# Tuning a nanobody against a TonB-dependent receptor plug domain

The target is the TonB-dependent receptor plug domain from Chitinophaga.

Target sequence: MKLFTGICCLLLMGAGAKAQEAADDAVQVYVVDSVEVESSAVNNIGPDQIAMITIARGRKTIEKFGERAANGVFYLETKPFARKRYNRLFSNLSPAYAAALQKLGSDSSFRYIMGDSVLTTNLESQLAAIEPRDITEVKVLTDPAQLKQYGLKEGEIGVVVKTK

Starting nanobody, numbered sequentially along the chain: DVQLVESGGGLVHPGGSLRLSCAASGRTSSINYMGWFRQAPGKDREFVAAISWSGGSLYYADSVQGRFTISRDNDKNSVYLQMNSLKPEDTAVYYCAALTSKLVLEFFTRPDYWGRGTQVTVSS

Predicted complex (target, then binder):
């Protein structure tokens, strides 16, 4: 075999794998914050702005978007959009959460707890990734003794999200 | 340059759990995204999960959301994939990947660096 065959096979396999991956795995449907967009719009969204990305495939996506969804649908939620979505979800699951959110106008003083841990970094991403059907309880803590148990300050609102 | 080394693959029964690790070395400060792909026999390589360095945002394929959790440690040189409720369909070679570009779509099409992969087999 010629020199180019050895190097070319590696380059062709690498290039063919990339080219085939791009061609065969090319997602044609992009959705940002529930709005279908062109792929170029995604490049304007920096890593710090992204809460969640989901690549969805299968019959339900083809039913919604047609054959152009055959290679999947790229879903992106920005942090503000994700926050509004899980604020609504938790409000629907907990009258106490809904009342606290309505009274304060935002969740800026809320501290979210999953398992035994208070969420600190990537909060929107962690909350946005919760499957709604997996949530068993959304509990609001305002009692100073309970807040202190989690290392939270008086005046903060604890929100325990329990999942299956 | 960046080197990625996977570990933690193996054989488990359906419903079991595994934890994959990927250690990054070299010029790791240039990484913007890091995560996991997998390739089952006879199938194309597919996205599994990723994390952004900036902001720590989490990304998942629909097929693993709720069952798999990606995380990183405090030194930011390693990522982990906790895989719970494993199914035979999760059987694949799992590859760690990294991207130095800030353009998130490039991670899903052509990451800059790949590990050599670790086998995960889910069978009775």

Every structure and binding outcome here comes from computation rather than experiment.

Round 1. Predicted affinity after L105F falls below that of the starting design, our first baseline. The binder's Leu105, in CDR3, nestles against the target's Tyr30, Ser39, Val42 and Phe74. With phenylalanine there, the binder cannot be placed reliably, so the idea that a rigid ring crowds this pocket is only an inference. Leucine stays.

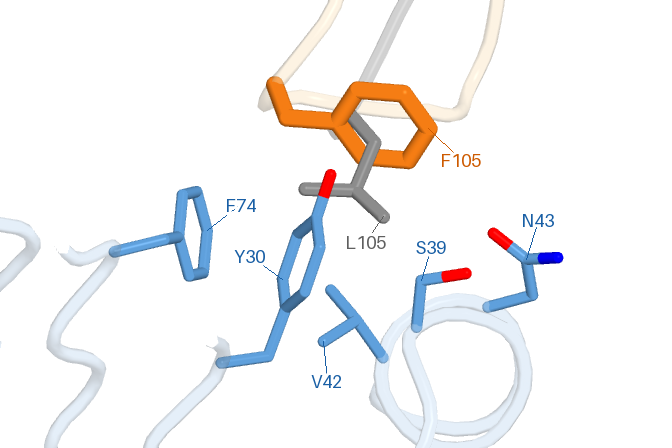
L105F beside target Tyr30, Ser39, Val42 and Phe74, with the old side chain in gray, the new one in orange and target residues in blue. The close-ups each come from a single predicted structure, whose polar contacts are dashed; some don't hold up in repeat predictions, and the text doesn't count them.

Round 2. For this binder, S57W is predicted to hinder binding. Ser57, in CDR2, hydrogen-bonds to the backbone of target Ile50, while the tryptophan variant finds no convincing position on the target. A site so near the target's backbone may lack room for a large ring, and serine is kept.

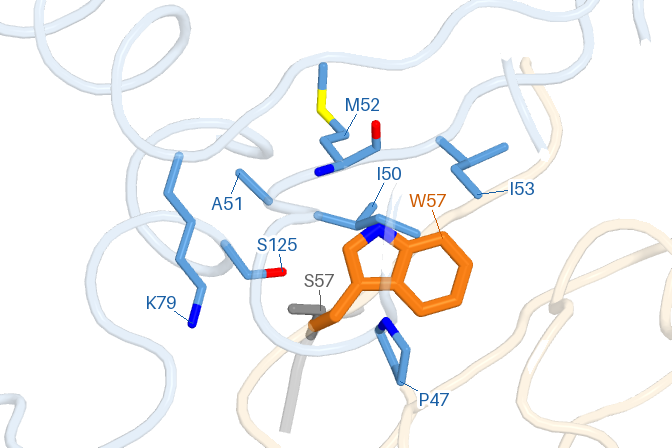
S57W laid onto the earlier design's pose, near target Pro47, Ile50, Ala51 and Met52.

Round 3. With G55K+S57E in place, the binder is expected to underperform the baseline. Its Gly55 only grazes target Asp48, Lys79 and Asn122, and its Ser57 bonds to the backbone of target Ile50. Long, charged side chains may fit poorly in this part of CDR2, but the new pose is uncertain and neither substitution can be blamed alone. Both are dropped.

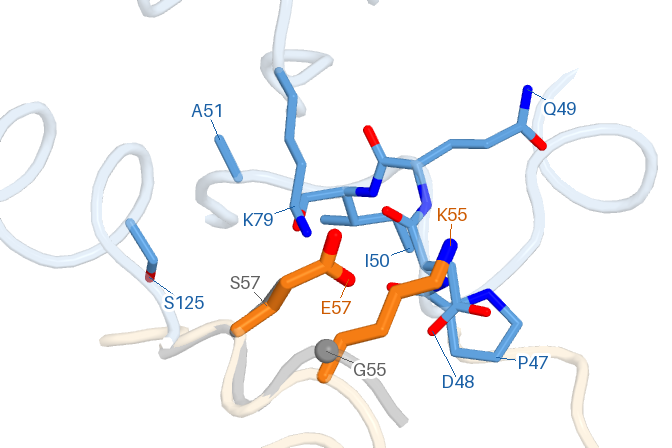
G55K+S57E laid onto the earlier design's pose, near target Asp48, Ile50 and Lys79.

Round 4. For T109K, the computed call is improved binding. Thr109, in CDR3, has no lasting contact with the target, whereas lysine reaches Asp25 in a target loop. A positive side chain plausibly suits that acidic neighbour, although the model shows packing rather than a salt bridge. T109K joins the baseline.

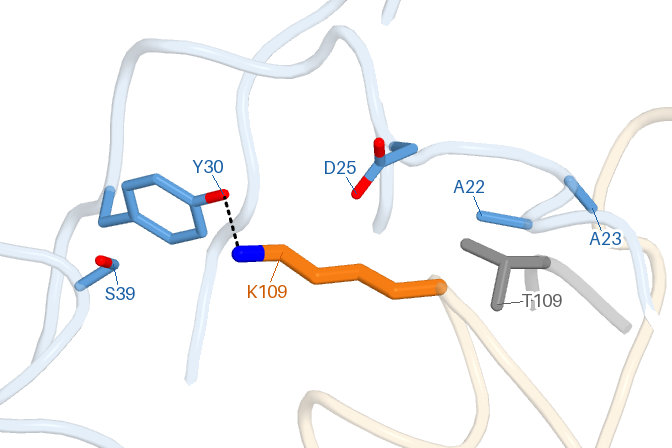
T109K with target Ala22, Ala23, Asp25 and Tyr30.

Round 5. Y59A+L103G is expected to improve binding greatly. In CDR2, Tyr59 rests on target Ile50 and Ile53, and alanine keeps only Ile53. In CDR3, glycine gives up Leu103's contact with target Asn43. The binder shifts: its Leu58 gains a backbone hydrogen bond with target Ala51, its Gly56 backbone bonds to target Ser125, and its Ser57 settles against target Ile50, while its Val104 leaves target Ile53. Shedding bulk may let CDR2 pair more closely with the target's strand, though this round cannot divide the credit. Both substitutions carry forward.

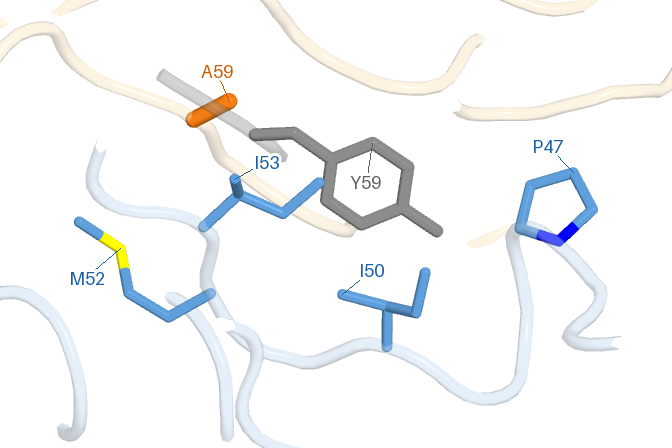
Y59A with target Pro47, Ile50, Met52 and Ile53.

Round 6. Modelled engagement of the target strengthens with S52Y. Ser52, in CDR2, makes no consistent contact, but tyrosine reaches Pro47 and Asp48 in a target helix. Aromatic rings often sit well against proline, though the new contact need not be the cause of the gain. The baseline now includes S52Y.

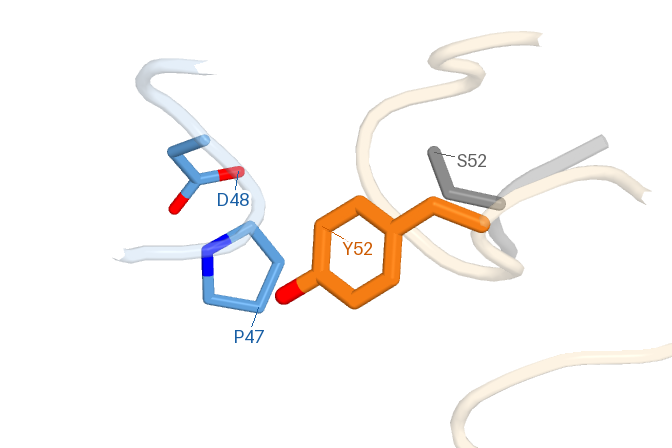
S52Y with target Pro47 and Asp48.

Round 7. Predicted affinity after A59W stands far below the baseline's. Alanine touches only target Ile53, while tryptophan adds Pro47 and Ile50, including a hydrogen bond to the Ile50 backbone. The binder moves, and its Arg110 gains a salt bridge with target Asp25. However, its Leu58 loses backbone bonds with target Ala51 and Ile53, and its Ser57 leaves Ile50. Strand pairing seems to be worth more than the added contacts, and alanine stays.

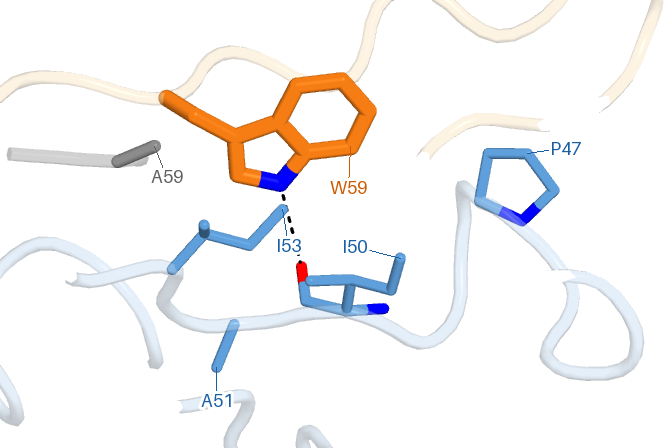
A59W with target Pro47, Ile50, Ala51 and Ile53.

Round 8. A59T severely hinders predicted binding. Threonine touches target Ile53 just as alanine does, yet the pose changes. Binder framework residues Phe37, Asp44 and Arg45 pick up contacts around target Ala22 and Ala23, while binder Leu58 loses its strand pairing and binder Tyr60 leaves target Met52. Even a small branched side chain appears to be too much here, so A59T is discarded.

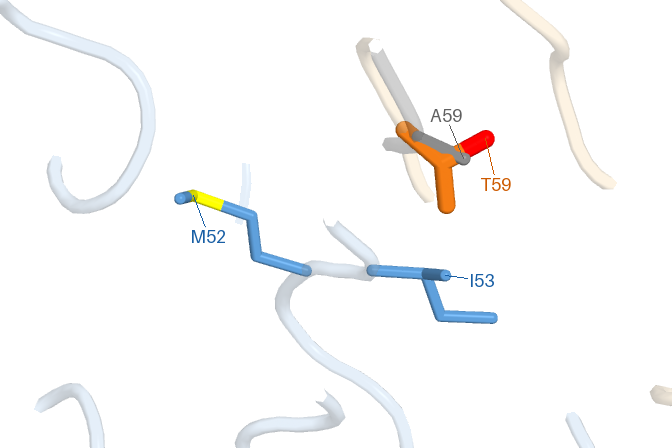
A59T with target Met52 and Ile53.

Round 9. With S57T in place, the binder roughly matches the baseline in predicted binding. Threonine retains serine's packing against target Ile50 and adds hydrogen bonds to the target backbone at Pro47 and Ile50. Either small hydroxyl side chain seems to suit the site, but the extra bonds bring no clear gain. Serine remains.

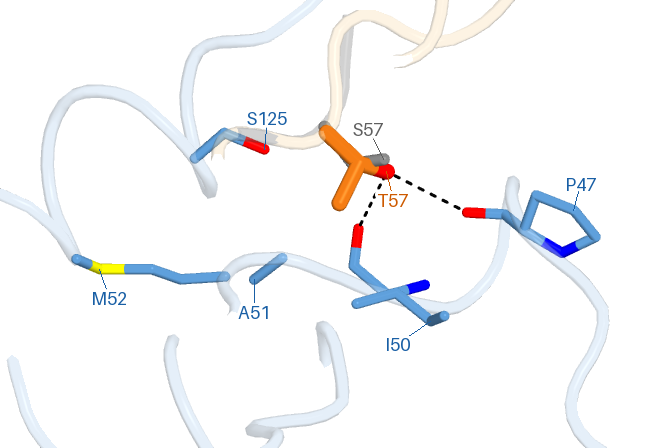
S57T with target Pro47, Ile50 and Ala51.

Round 10. The computed verdict on L58G is much weaker binding. The binder's Leu58 pairs its backbone with target Ala51 and Ile53 and leans on target Ser125, whereas glycine hardly meets the strand. Binder Ser57, Tyr60 and Gln65 also lose their respective contacts with target Ile50, Met52 and Glu131. Lost packing and added flexibility probably loosen the whole segment, and leucine is retained.

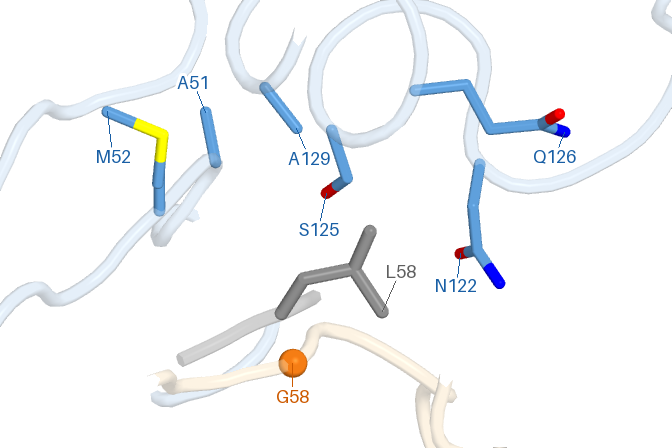
L58G with target Ala51, Met52, Ser125 and Gln126.

Round 11. L99A is expected to leave binding about as it is. Neither side chain at this CDR3 position holds a steady contact with the target. The hydrogen bond from binder Gln65 to target Glu131 disappears at no evident cost, which suggests it is dispensable. The baseline is unchanged.

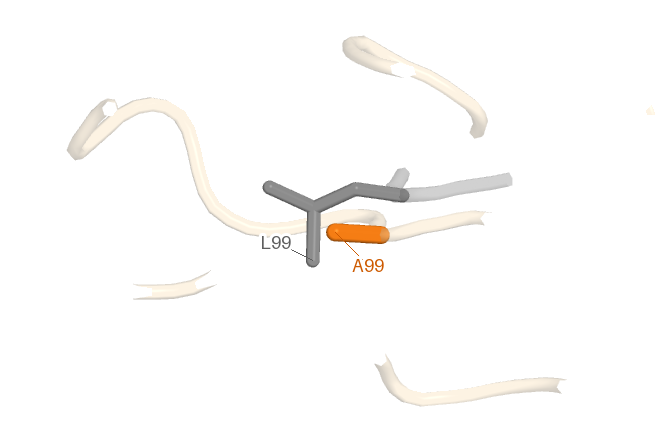
L99A, with no target residue close enough to be drawn.

Round 12. Modelled engagement holds about steady with V104G. The binder's Val104 lies against target Ile50, and glycine gives that up, while the bond from binder Gln65 to target Glu131 is lost again. This hydrophobic contact apparently contributes little, but with nothing gained, valine stays.

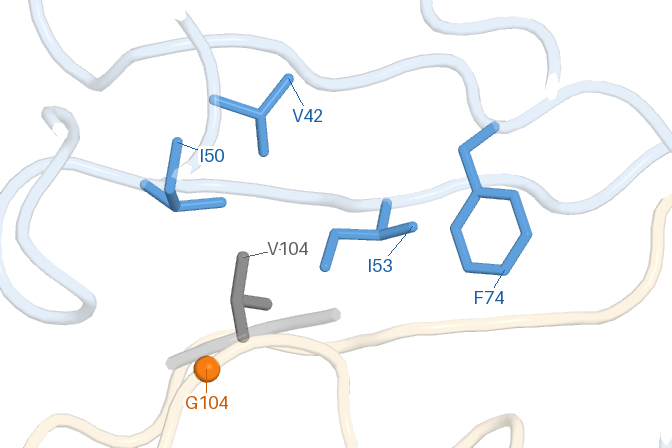
V104G with target Val42, Ile50, Ile53 and Phe74.

Round 13. Predicted affinity after L99A+L105I is about level with the baseline's. Binder position 99 still makes no stable contact. At 105, isoleucine keeps target Tyr30, Ser39 and Val42 but loses Phe74. Set beside round 1, this suggests that the pocket accepts a leucine-sized aliphatic group more readily than a ring. Neither substitution is adopted.

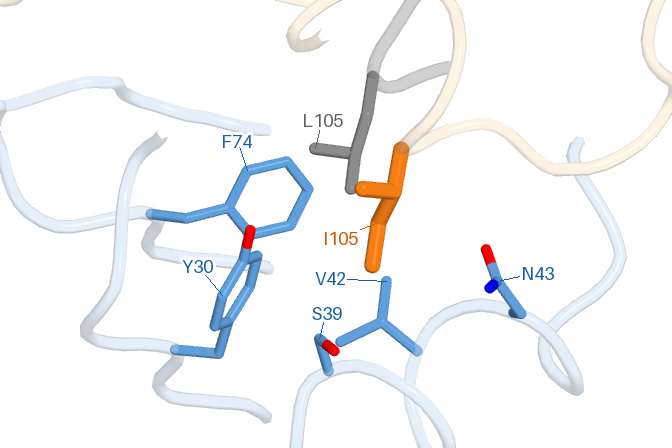
L105I with target Tyr30, Ser39, Val42 and Phe74.

Round 14. L58A is predicted to hinder binding badly. Alanine preserves the backbone bond with target Ile53 but loses the one with Ala51, along with the packing against Ser125. Binder Tyr60 also slips off target Met52. Glycine's flexibility is therefore unlikely to explain all of round 10, and the leucine side chain itself seems to brace the pairing. It stays in the baseline.

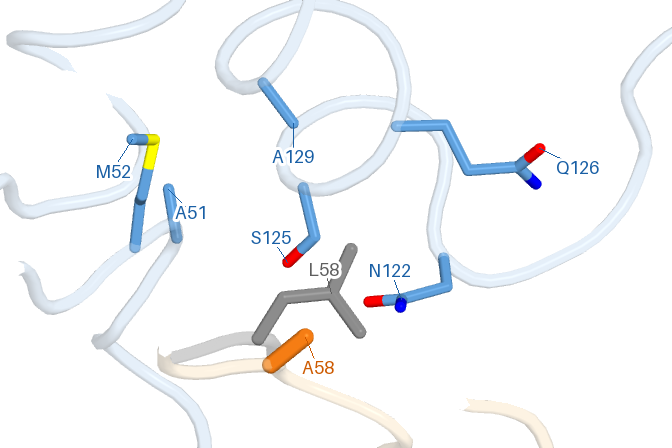
L58A with target Ala51, Met52, Ser125 and Gln126.

Round 15. With Y52G in place, the binder is computed to perform much like the baseline. Glycine gives up the ring's contacts with target Pro47 and Asp48, so that packing looks unnecessary despite round 6. The contacts do not explain why tyrosine beats serine yet only ties with glycine. Tyrosine is kept.

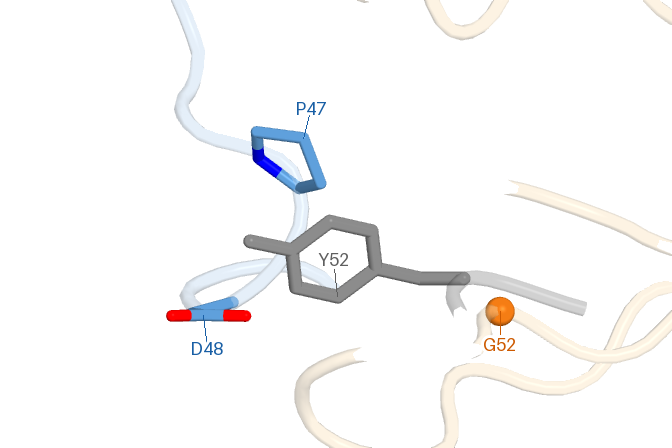
Y52G with target Pro47 and Asp48.

Round 16. For L58Y, the prediction is weakened binding. Tyrosine still touches target Ser125 and reaches Gln126, and the binder's Gly55 backbone gains a bond to target Asn122. Pairing with target Ile53 survives, but the Ala51 bond is lost, as it is with glycine and alanine. Bulk seems to make up only partly for leucine's shape, so the baseline stands.

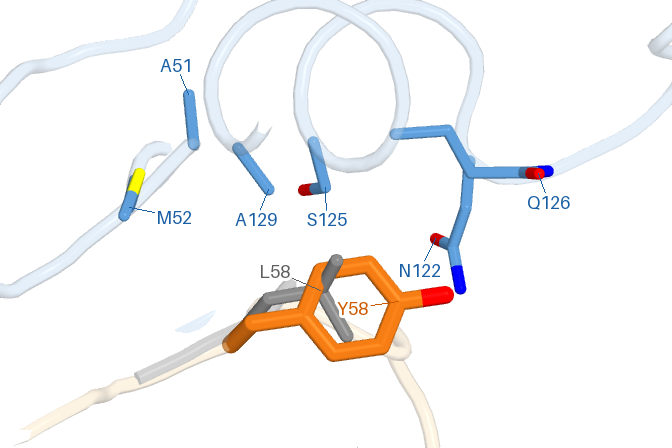
L58Y with target Ala51, Asn122, Ser125 and Gln126.

Round 17. G56V is expected to weaken binding. The backbone hydrogen bond from this CDR2 position switches from target Asn122 to Ser125, and binder Gln65 lets go of target Glu131. That last loss is tolerated in other rounds, so a likelier cause is that branched valine restricts a loop shape open to glycine. Glycine remains.

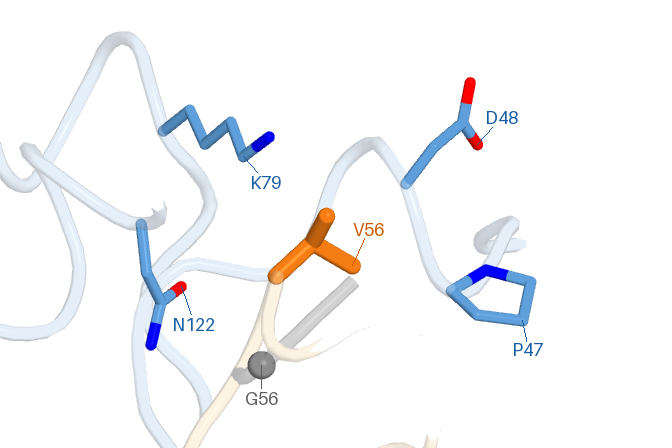
G56V with target Pro47, Asp48, Lys79 and Asn122.

The best design overall is the baseline from round 6, carrying S52Y+Y59A+L103G+T109K. It is predicted to bind far better than the starting nanobody, and its interface is modelled with confidence.

Final sequence: DVQLVESGGGLVHPGGSLRLSCAASGRTSSINYMGWFRQAPGKDREFVAAIYWSGGSLAYADSVQGRFTISRDNDKNSVYLQMNSLKPEDTAVYYCAALTSKGVLEFFKRPDYWGRGTQVTVSS

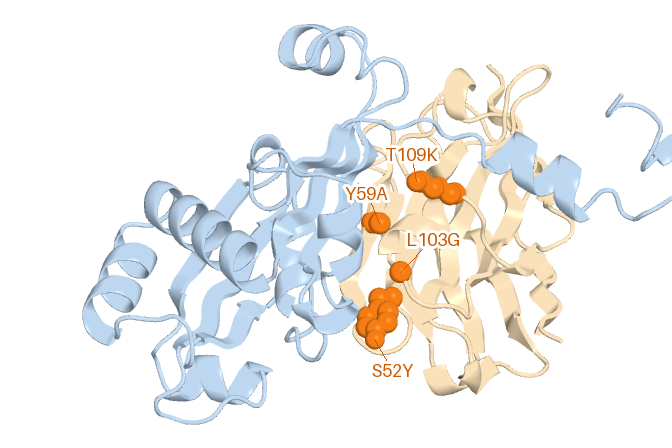
The whole final complex, with the target in pale blue, the binder in pale orange and the side chains that differ from the start as orange spheres.

Above all, the predictions favor backbone pairing with the target's strand from Ala51 to Ile55, supplied by binder Leu58, Tyr60 and Asp62. That pairing fares best with leucine at 58 and a small alanine at 59. Nearby, the binder does well with glycine at 56 and serine or threonine at 57.

Hydrophobic contacts complete the modelled interface. Binder Phe47 and Phe108, neither of them varied, cover target Ile55, and binder position 105 favors leucine or isoleucine against target Tyr30, Ser39 and Val42. Lysine is preferred to threonine at binder position 109, although its contact with target Asp25 is not a steady feature of the final model. Binder positions 52, 99 and 104 tolerate trimming.

On the binder, the predictions argue against rings at 57, 58 and 105, shrinking 58, enlarging 59 and placing valine at 56. Extra contacts are a poor trade whenever they cost the strand pairing.